# Designing a minibinder against a NIPSNAP domain-containing protein

The target was a NIPSNAP domain-containing protein from Comamonadaceae.

Target sequence: MLFEMRTYQLPPSRLKDYLAIYAEKGKSLQCDVLGHLAGCYTTEVGDLNQVIFIWGFSSFEDRMRRRAALADLPAWQAYVAEVAPLFIRQESRLLMPAPFIEA

Starting binder: SGSPAEQRRLIAEHARILRRIRAEGKARVRAAREAGDNLAAYLLIEKFQAEAMKALVYYEKELAEAGLEWHQVKEPVGFKWVFEE

Predicted starting complex, target first:
């Protein structure tokens, strides 16, 4: 089991705009293709104006296959063209469950 | 295939490949952002993340063939840096 934590930084006052666009145009498409949205959060204290997604995959190869399939979809490309101009910063971290977290 | 010298070569090769992918990706993303092209920056980040993942999948297979596990040889600075700043 592999997890990918995606962090996007939005400009001040644009976080709600991004979330609304994601909810309307991005969420169901991305969830259908990637399969396992383990969590999605906004920061309340600390580095504000961030959205954090945690995606689960069965393997590195599964992550590669699913994200390549998503990238090939015209509807996803159109969504990305709308929201990517909002991203000031974009990070990805690959995570493995700690040994005591097996299920 | 299991000698200490061969293990050191595998580790060094993996580190070199990932460092090259990170350096190129970071430079191209920075250039796209400085040009104000955040869509291009997003696509470049996705591209170089995919390249880094492909390198790790290949390296994981080589480690297994050498009798090593990923955690024994993983660089402390893993994927986190590829697109941080």
């Amino acid at each position: 089991m592999l997890f990918e934590m995606r962090t996007y930084q939005l400009p001040p006052s644009r976080l709600k705009d991004y979330l609304a666009i994601y909810a309307e145009k991005g969420k169901s498409l991305q969830c259908d293709v990637l399969g396992h949205l383990a969590g999605c959060y906004t920061t309340e204290v600390g580095d504000l104006n961030q959205v954090i997604f945690i995606w689960g995959f069965s393997s590195f190869e599964d992550r590669m296959r699913r994200r390549a399939a998503l990238a090939d979809l015209p509807a996803w490309q159109a969504y990305v063209a709308e929201v990517a101009p909002l991203f000031i910063r974009q990070e990805s971290r690959l995570l493995m469950p700690a040994p005591f977290i097996e299920a | 295939s299991g000698s200490p010298a061969e293990q050191r070569r595998l580790i060094a090769e993996h580190a070199r490949i990932l460092r090259r992918i990170r350096a190129e990706g970071k430079a191209r993303v920075r250039a796209a952002r400085e040009a104000g092209d955040n869509l291009a920056a997003y696509l470049l980040i996705e591209k170089f993340q995919a390249e880094a993942m492909k390198a790790l999948v290949y390296y994981e297979k080589e480690l297994a063939e050498a009798g090593l596990e990923w955690h024994q040889v993983k660089e402390p600075v893993g994927f986190k840096w590829v697109f941080e700043e």

Every structure and outcome here came from computation, and none was measured.

## Trial 1: R33→P and E46→D

In the binder's first helix, R33 grazed the target's F87. In its second, E46 formed a salt bridge with target R6 and a hydrogen bond to Q90. With R33→P and E46→D, the direction of predicted binding was sharply downward, and the starting design remained the current lead.

The variant could not be placed on the target with confidence. Proline may have disrupted the helix, and aspartate has less reach than glutamate, but these effects were not separated.

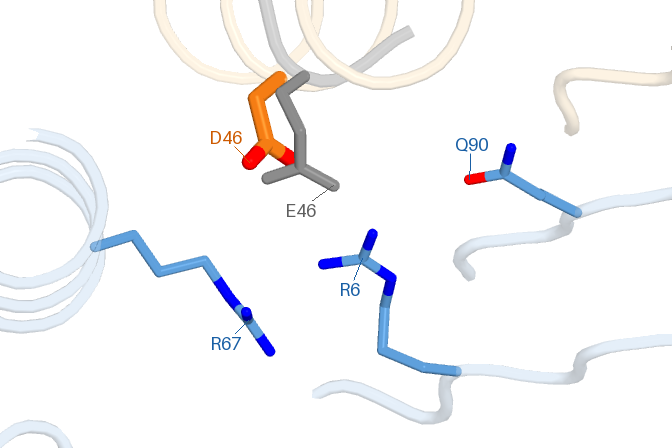
Binder E46→D with target R6, R67 and Q90, showing the old side chain in gray, the new one in orange and target residues in blue. The close-ups each come from a single predicted structure, whose polar contacts are dashed; the discussion ignores those that don't recur across predictions.

## Trial 2: L39→P

Binder L39, in the second helix, rested against the target's V80 and A81. As far as predicted binding went, L39→P was detrimental.

Proline kept only A81, while binder Y42 lost target A84 and binder E46 lost its hydrogen bond to target Q90. Proline probably covered this nonpolar patch less well, and may have distorted the helix.

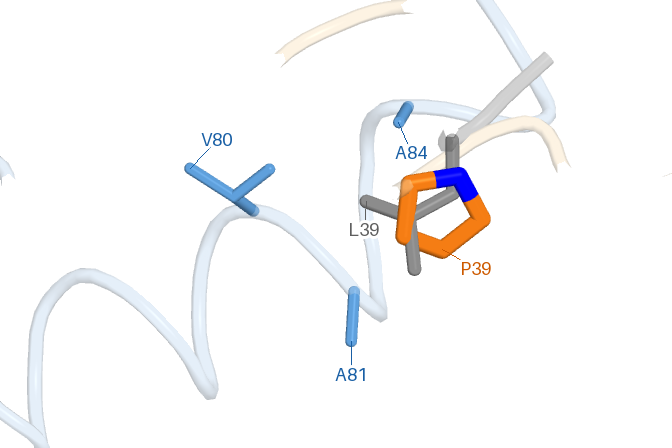
Binder L39→P with target V80, A81 and A84.

## Trial 3: I45→D

Further along that helix, binder I45 lay against Q90, on a target strand. A note on I45→D: predicted binding went up a great deal, and this variant became the current lead.

Aspartate still touched Q90. Binder R33 gained packing against target I88, and binder Q49 gained a hydrogen bond to target S92, although binder E46 lost its bond to Q90. An acid may have suited this polar, arginine-bearing surface in this version of the binder, or the benefit may have come through its neighbors.

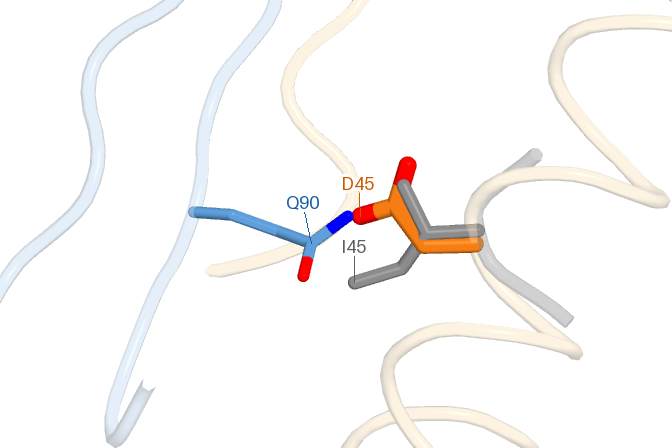
Binder I45→D with target Q90.

## Trial 4: W81→M

In the binder's C-terminal loop, W81 leaned on the target's L94. In this model, W81→M appeared to leave the design worse at binding.

Methionine only brushed target S92, and the L94 contact disappeared. A slim, flexible side chain was probably a poor substitute for tryptophan's broad ring.

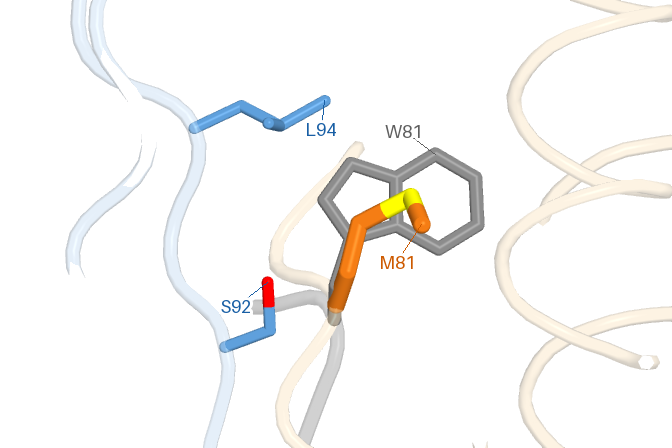
Binder W81→M with target S92 and L94.

## Trial 5: E84→D

Near the end of the same loop, binder E84 touched target R89 and hydrogen-bonded to the backbone of Q90. If I had to sum up the prediction for E84→D, it would be "much worse."

Aspartate found no stable contact, and the binder shifted on the target. The charge was unchanged, so the shorter reach was the likely problem, at least with the surrounding sequence as it then stood.

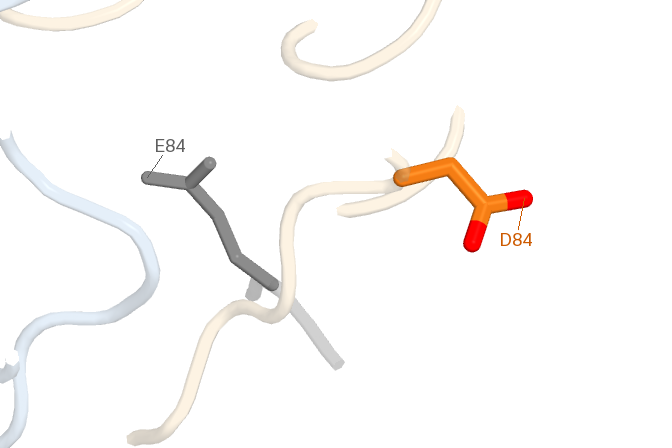
Binder E84→D, with the old binder laid onto the new pose and no target residue near enough to draw.

## Trial 6: N38→L and E85→Q

Binder N38, in the second helix, sat against target P85 and hydrogen-bonded to its backbone. The binder's last residue, E85, grazed target R89. In summary, N38→L with E85→Q sent predicted binding steeply downward.

Leucine touched target A84 and P85 without the hydrogen bond, and glutamine skimmed I88 and R89. Binder R33 lost its hold on target F87 and I88, and binder Q49 lost a bond to target R63. Losing backbone anchors plausibly hurt, though neither change was tested alone.

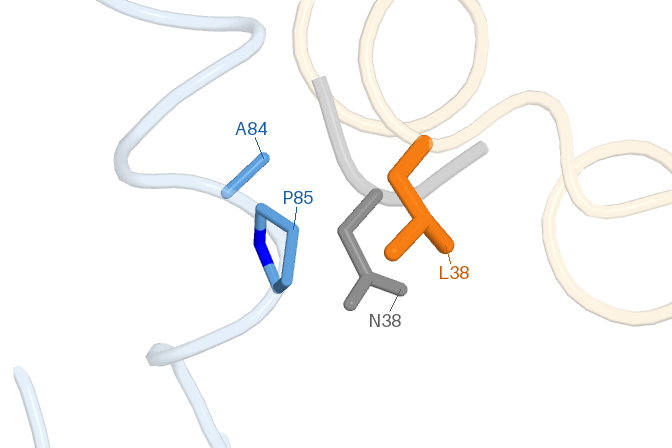
Binder N38→L with target A84 and P85, the old binder laid onto the new pose.

## Trial 7: E60→Y

Toward the far end of the second helix, binder E60 made glancing contact with the target's F60. For binding to the target, E60→Y was predicted to be detrimental.

Tyrosine found no lasting partner, and the pose moved. New contacts formed with target A71 and Q77, but binder R33 left target I88, and binder N38 lost its bond to target P85. Perhaps the bulky ring fitted poorly in the earlier pose.

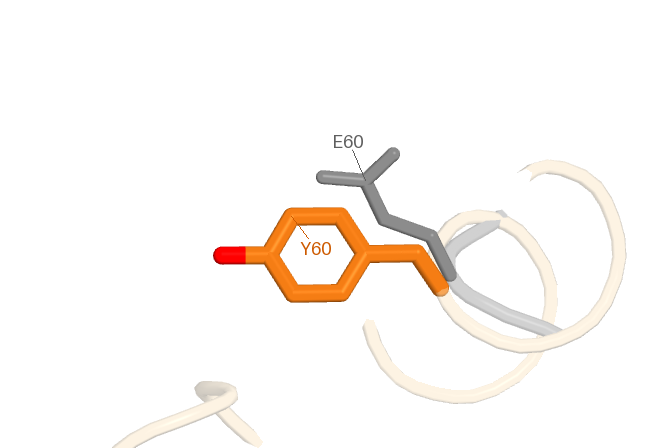
Binder E60→Y, with the old binder laid onto the new pose and no target residue near enough to draw.

## Trial 8: R33→K, Y42→T and W70→M

Binder R33 bonded to the backbone of target F87 and touched I88. Binder Y42, in the second helix, lay across target V80, A84, F87 and Q90, while binder W70, in the third, met target F60. With R33→K, Y42→T and W70→M, computed binding went down.

Lysine bonded to the backbones of F87 and I88, and methionine still met F60, but threonine kept only A84. Other contacts came and went. I would suspect the missing aromatic ring, although this trial did not isolate it.

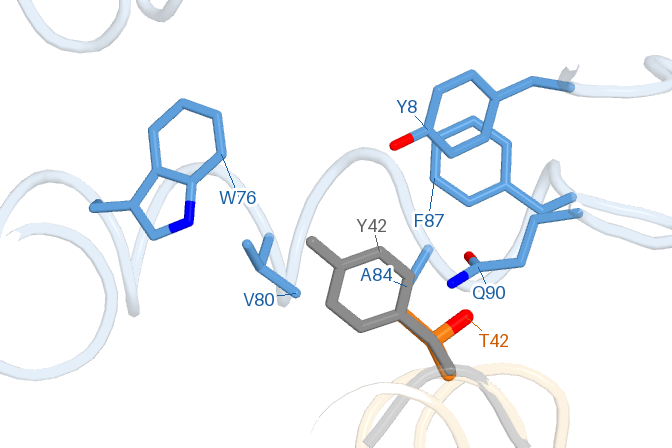
Binder Y42→T with target Y8, W76, V80, A84, F87 and Q90.

## Trial 9: Q49→E, V82→N and E84→D

Midway along the second helix, binder Q49 hydrogen-bonded to target R6, R63 and S92. In the binder's loop, V82 touched target E91 and R93, and E84 held target R89 and Q90. In this model, Q49→E, V82→N and E84→D together appeared to improve binding, and all three entered the current lead.

E49 formed salt bridges with R6 and R63, despite the like charge of target E4 nearby. N82 made only light contacts, while D84 packed and hydrogen-bonded with R89 and Q90. Binder K61 gained a salt bridge to target E61, and binder W81 added packing against target R63 and S92.

Pairing an acid with the arginines was an attractive explanation, but the credit belonged to the set. Notice that E84→D, harmful alone, was accommodated in this company.

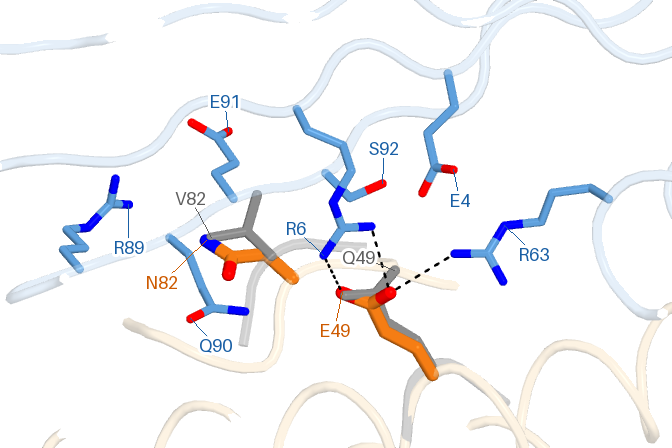
Binder Q49→E and V82→N with target E4, R6, R63, R89, Q90, E91 and S92.

## Trial 10: N38→M and L56→F

Binder N38 bonded to the backbone of target P85 and touched P85 and F87. Binder L56, on the same helix, only just reached target F60. My short verdict on the prediction for N38→M with L56→F would be "far worse."

Methionine kept just the P85 packing, and phenylalanine had no consistent contact. Binder R33, W70 and W81 also lost packing. As with leucine, a nonpolar side chain at 38 could not supply the hydrogen bond, though L56→F may have contributed.

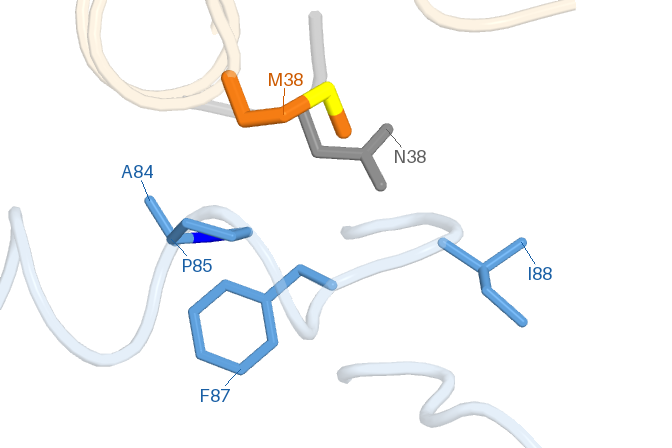
Binder N38→M with target A84, P85, F87 and I88.

## Trial 11: Y42→H

Binder Y42 spanned the target's V80, A84, F87 and Q90. Y42→H moved predicted binding in no clear direction, and the current lead kept tyrosine.

Histidine gave up V80, held the rest and added a hydrogen bond to Q90. The smaller ring seemed to make a roughly even trade of packing for a polar contact.

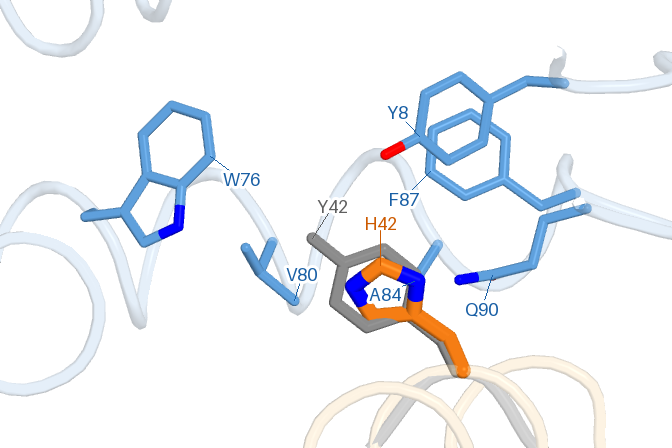
Binder Y42→H with target Y8, W76, V80, A84, F87 and Q90.

## Trial 12: E46→Q

Binder E46 still formed its salt bridge with target R6. As far as modelled binding went, E46→Q was about neutral, and it was not carried forward.

Glutamine merely brushed target R6 and Q90. The bridge appeared dispensable, perhaps because binder E49 now paired with the same arginine.

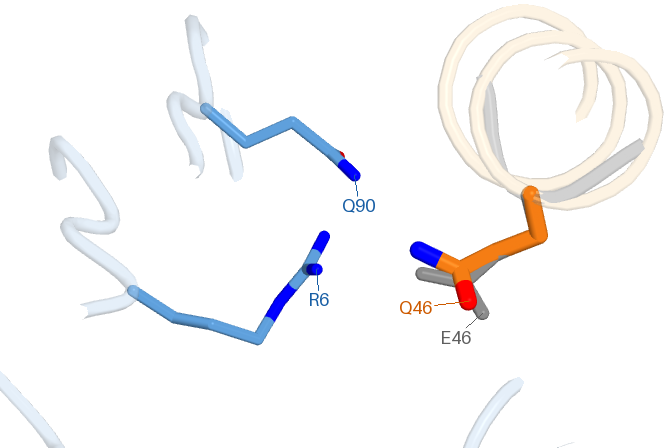
Binder E46→Q with target R6 and Q90.

## Trial 13: V57→L

Binder V57, in the second helix, nestled against F60, E61 and M64 on a target helix. A note on V57→L: predicted binding fell a long way.

Leucine touched the same residues, but binder K61 lost its bridge to target E61, and binder W81 lost target R63. The longer side chain may have disturbed a close fit, though the contacts did not fully explain so large a drop.

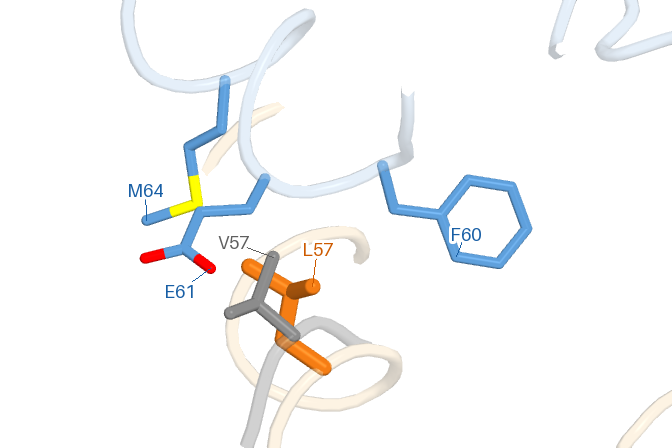
Binder V57→L with target F60, E61 and M64.

## Trial 14: Y42→F and V57→A

Binder Y42 covered target V80, A84, F87 and Q90, and binder V57 covered target F60, E61 and M64. In this model, Y42→F with V57→A appeared to leave the design far worse at binding.

Phenylalanine preserved tyrosine's contacts, whereas alanine reached only E61. Binder K61 lost its salt bridge, and binder D84 lost its backbone bond to target R89. Underfilling position 57 seemed the likelier cause, but I could not exclude a role for the missing tyrosine hydroxyl.

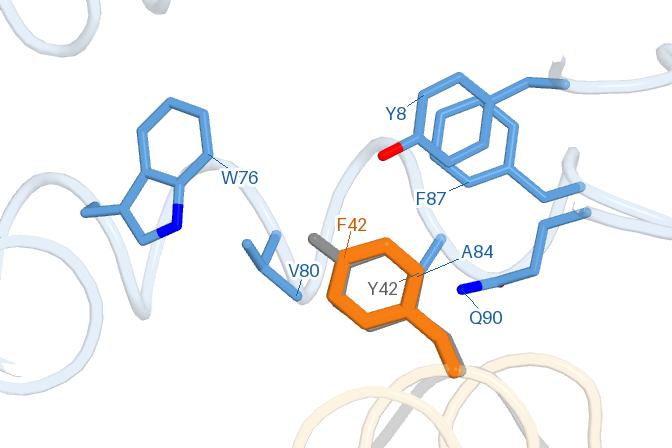
Binder Y42→F with target Y8, W76, V80, A84, F87 and Q90.

## Trial 15: N38→M, D45→L and W70→L

Binder N38 hydrogen-bonded to the backbone of target P85, binder D45 bonded to target Q90, and binder W70 rested on target F60. In a word, the prediction for N38→M, D45→L and W70→L was "worse."

Each replacement still touched that partner, but the hydrogen bonds were gone. Among other losses, binder E49 no longer bridged to target R63. A thinner polar network probably mattered, though no single change could be blamed.

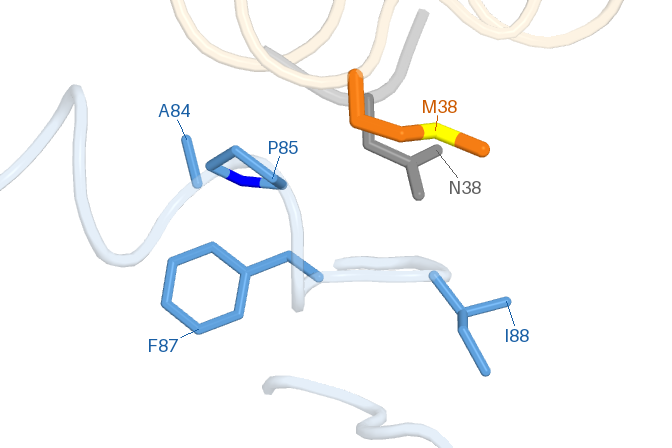
Binder N38→M with target A84, P85, F87 and I88.

## Trial 16: K54→Q

Binder K54, in the second helix, lay alongside the target's M64. For K54→Q, the trend in predicted binding was essentially flat, and the current lead kept lysine.

Glutamine also packed against M64, suggesting that this contact did not need a charge. The bridge from binder K61 to target E61 vanished at little cost, so its loss alone probably did not explain the results at position 57.

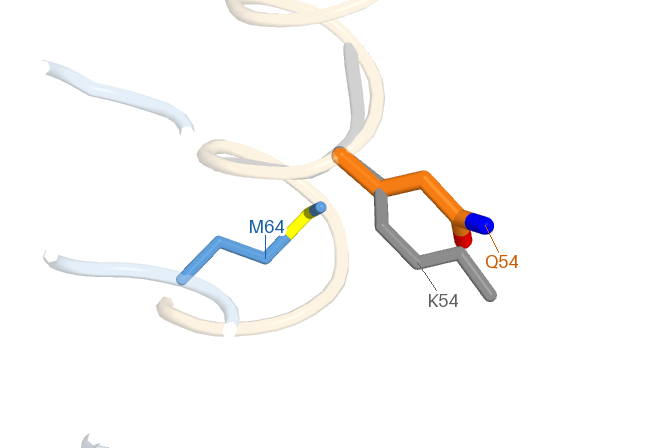
Binder K54→Q with target M64.

## Trial 17: D45→I and P76→R

Binder D45 touched and hydrogen-bonded to target Q90, while P76, in the binder's third helix, had no regular target contact. As far as predicted binding went, D45→I with P76→R was beneficial, and both joined the current lead.

The restored isoleucine touched Q90 without a hydrogen bond, R76 found no steady partner, and binder E46 lost its bridge to target R6. These contacts did not explain the gain. Perhaps binder E49 had made an acid at 45 unnecessary, or removing proline helped the third helix.

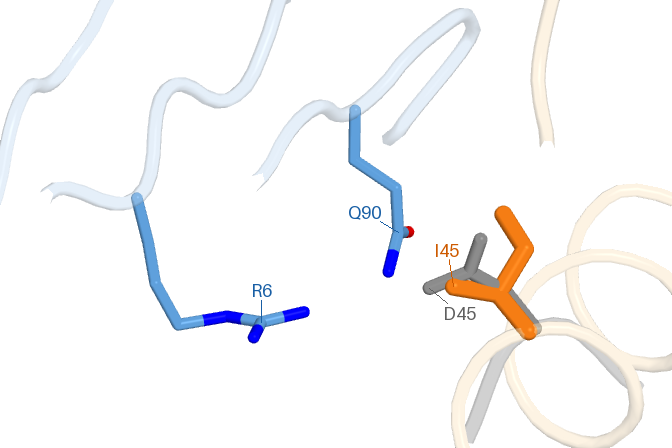
Binder D45→I with target R6 and Q90.

## Trial 18: E60→D

In the current lead, binder E60 rested against the target's F60. With E60→D, predicted binding went down, and glutamate stayed.

Aspartate made no sustained contact, probably because it was too short to lie against the ring. Tyrosine had also lost this contact, which suggested a need for both reach and flexibility.

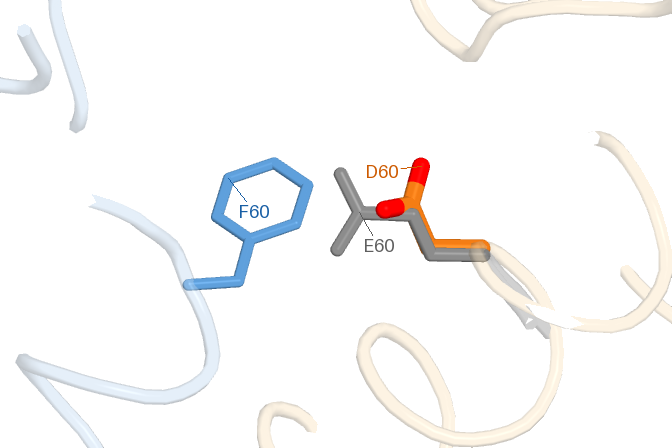
Binder E60→D with target F60.

## The final design: Q49→E, P76→R, V82→N and E84→D

The best design came from trial 17. It was predicted to bind far better than the start, and its interface was modelled with confidence.

Final sequence: SGSPAEQRRLIAEHARILRRIRAEGKARVRAAREAGDNLAAYLLIEKFEAEAMKALVYYEKELAEAGLEWHQVKERVGFKWNFDE

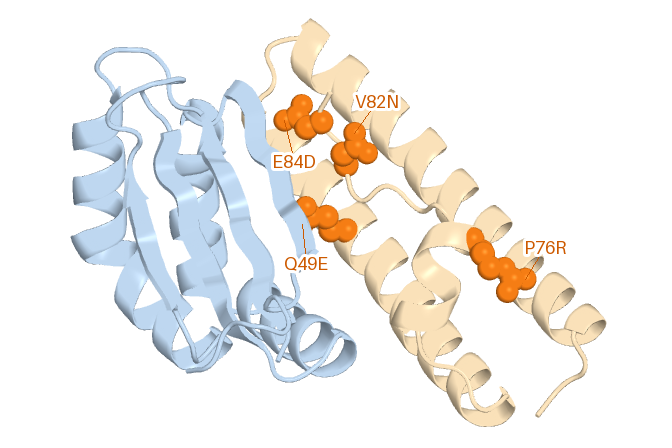
The whole final complex, with the target pale blue, the binder pale orange and side chains that differ from the start as orange spheres.

## What this target wanted from a binder

The predictions favored a second helix that joined two largely nonpolar patches. Around target V80, A81, A84 and F87, they favored binder L39 and a ring at 42, either tyrosine or histidine. Around target F60 and M64, they favored valine at binder position 57 and glutamate at 60, with binder M53, K54 and W70 adding packing.

Between the patches, the favored design placed an acid at 49 against target R6 and R63. It gripped the target's backbone at P85, F87 and Q90 through binder N38, R33 and D84, and laid binder W81 across target R63 and the strand from S92 to L94. Binder positions 46 and 54 tolerated glutamine, while the choices at 45 and 84 appeared to depend on the surrounding sequence.

The predictions argued against proline at binder position 39, leucine at 57, tyrosine or aspartate at 60, and methionine at 81. Less directly, because these came in combinations, they also argued against proline at 33, nonpolar side chains at 38, removing the ring at 42 and shrinking 57 to alanine.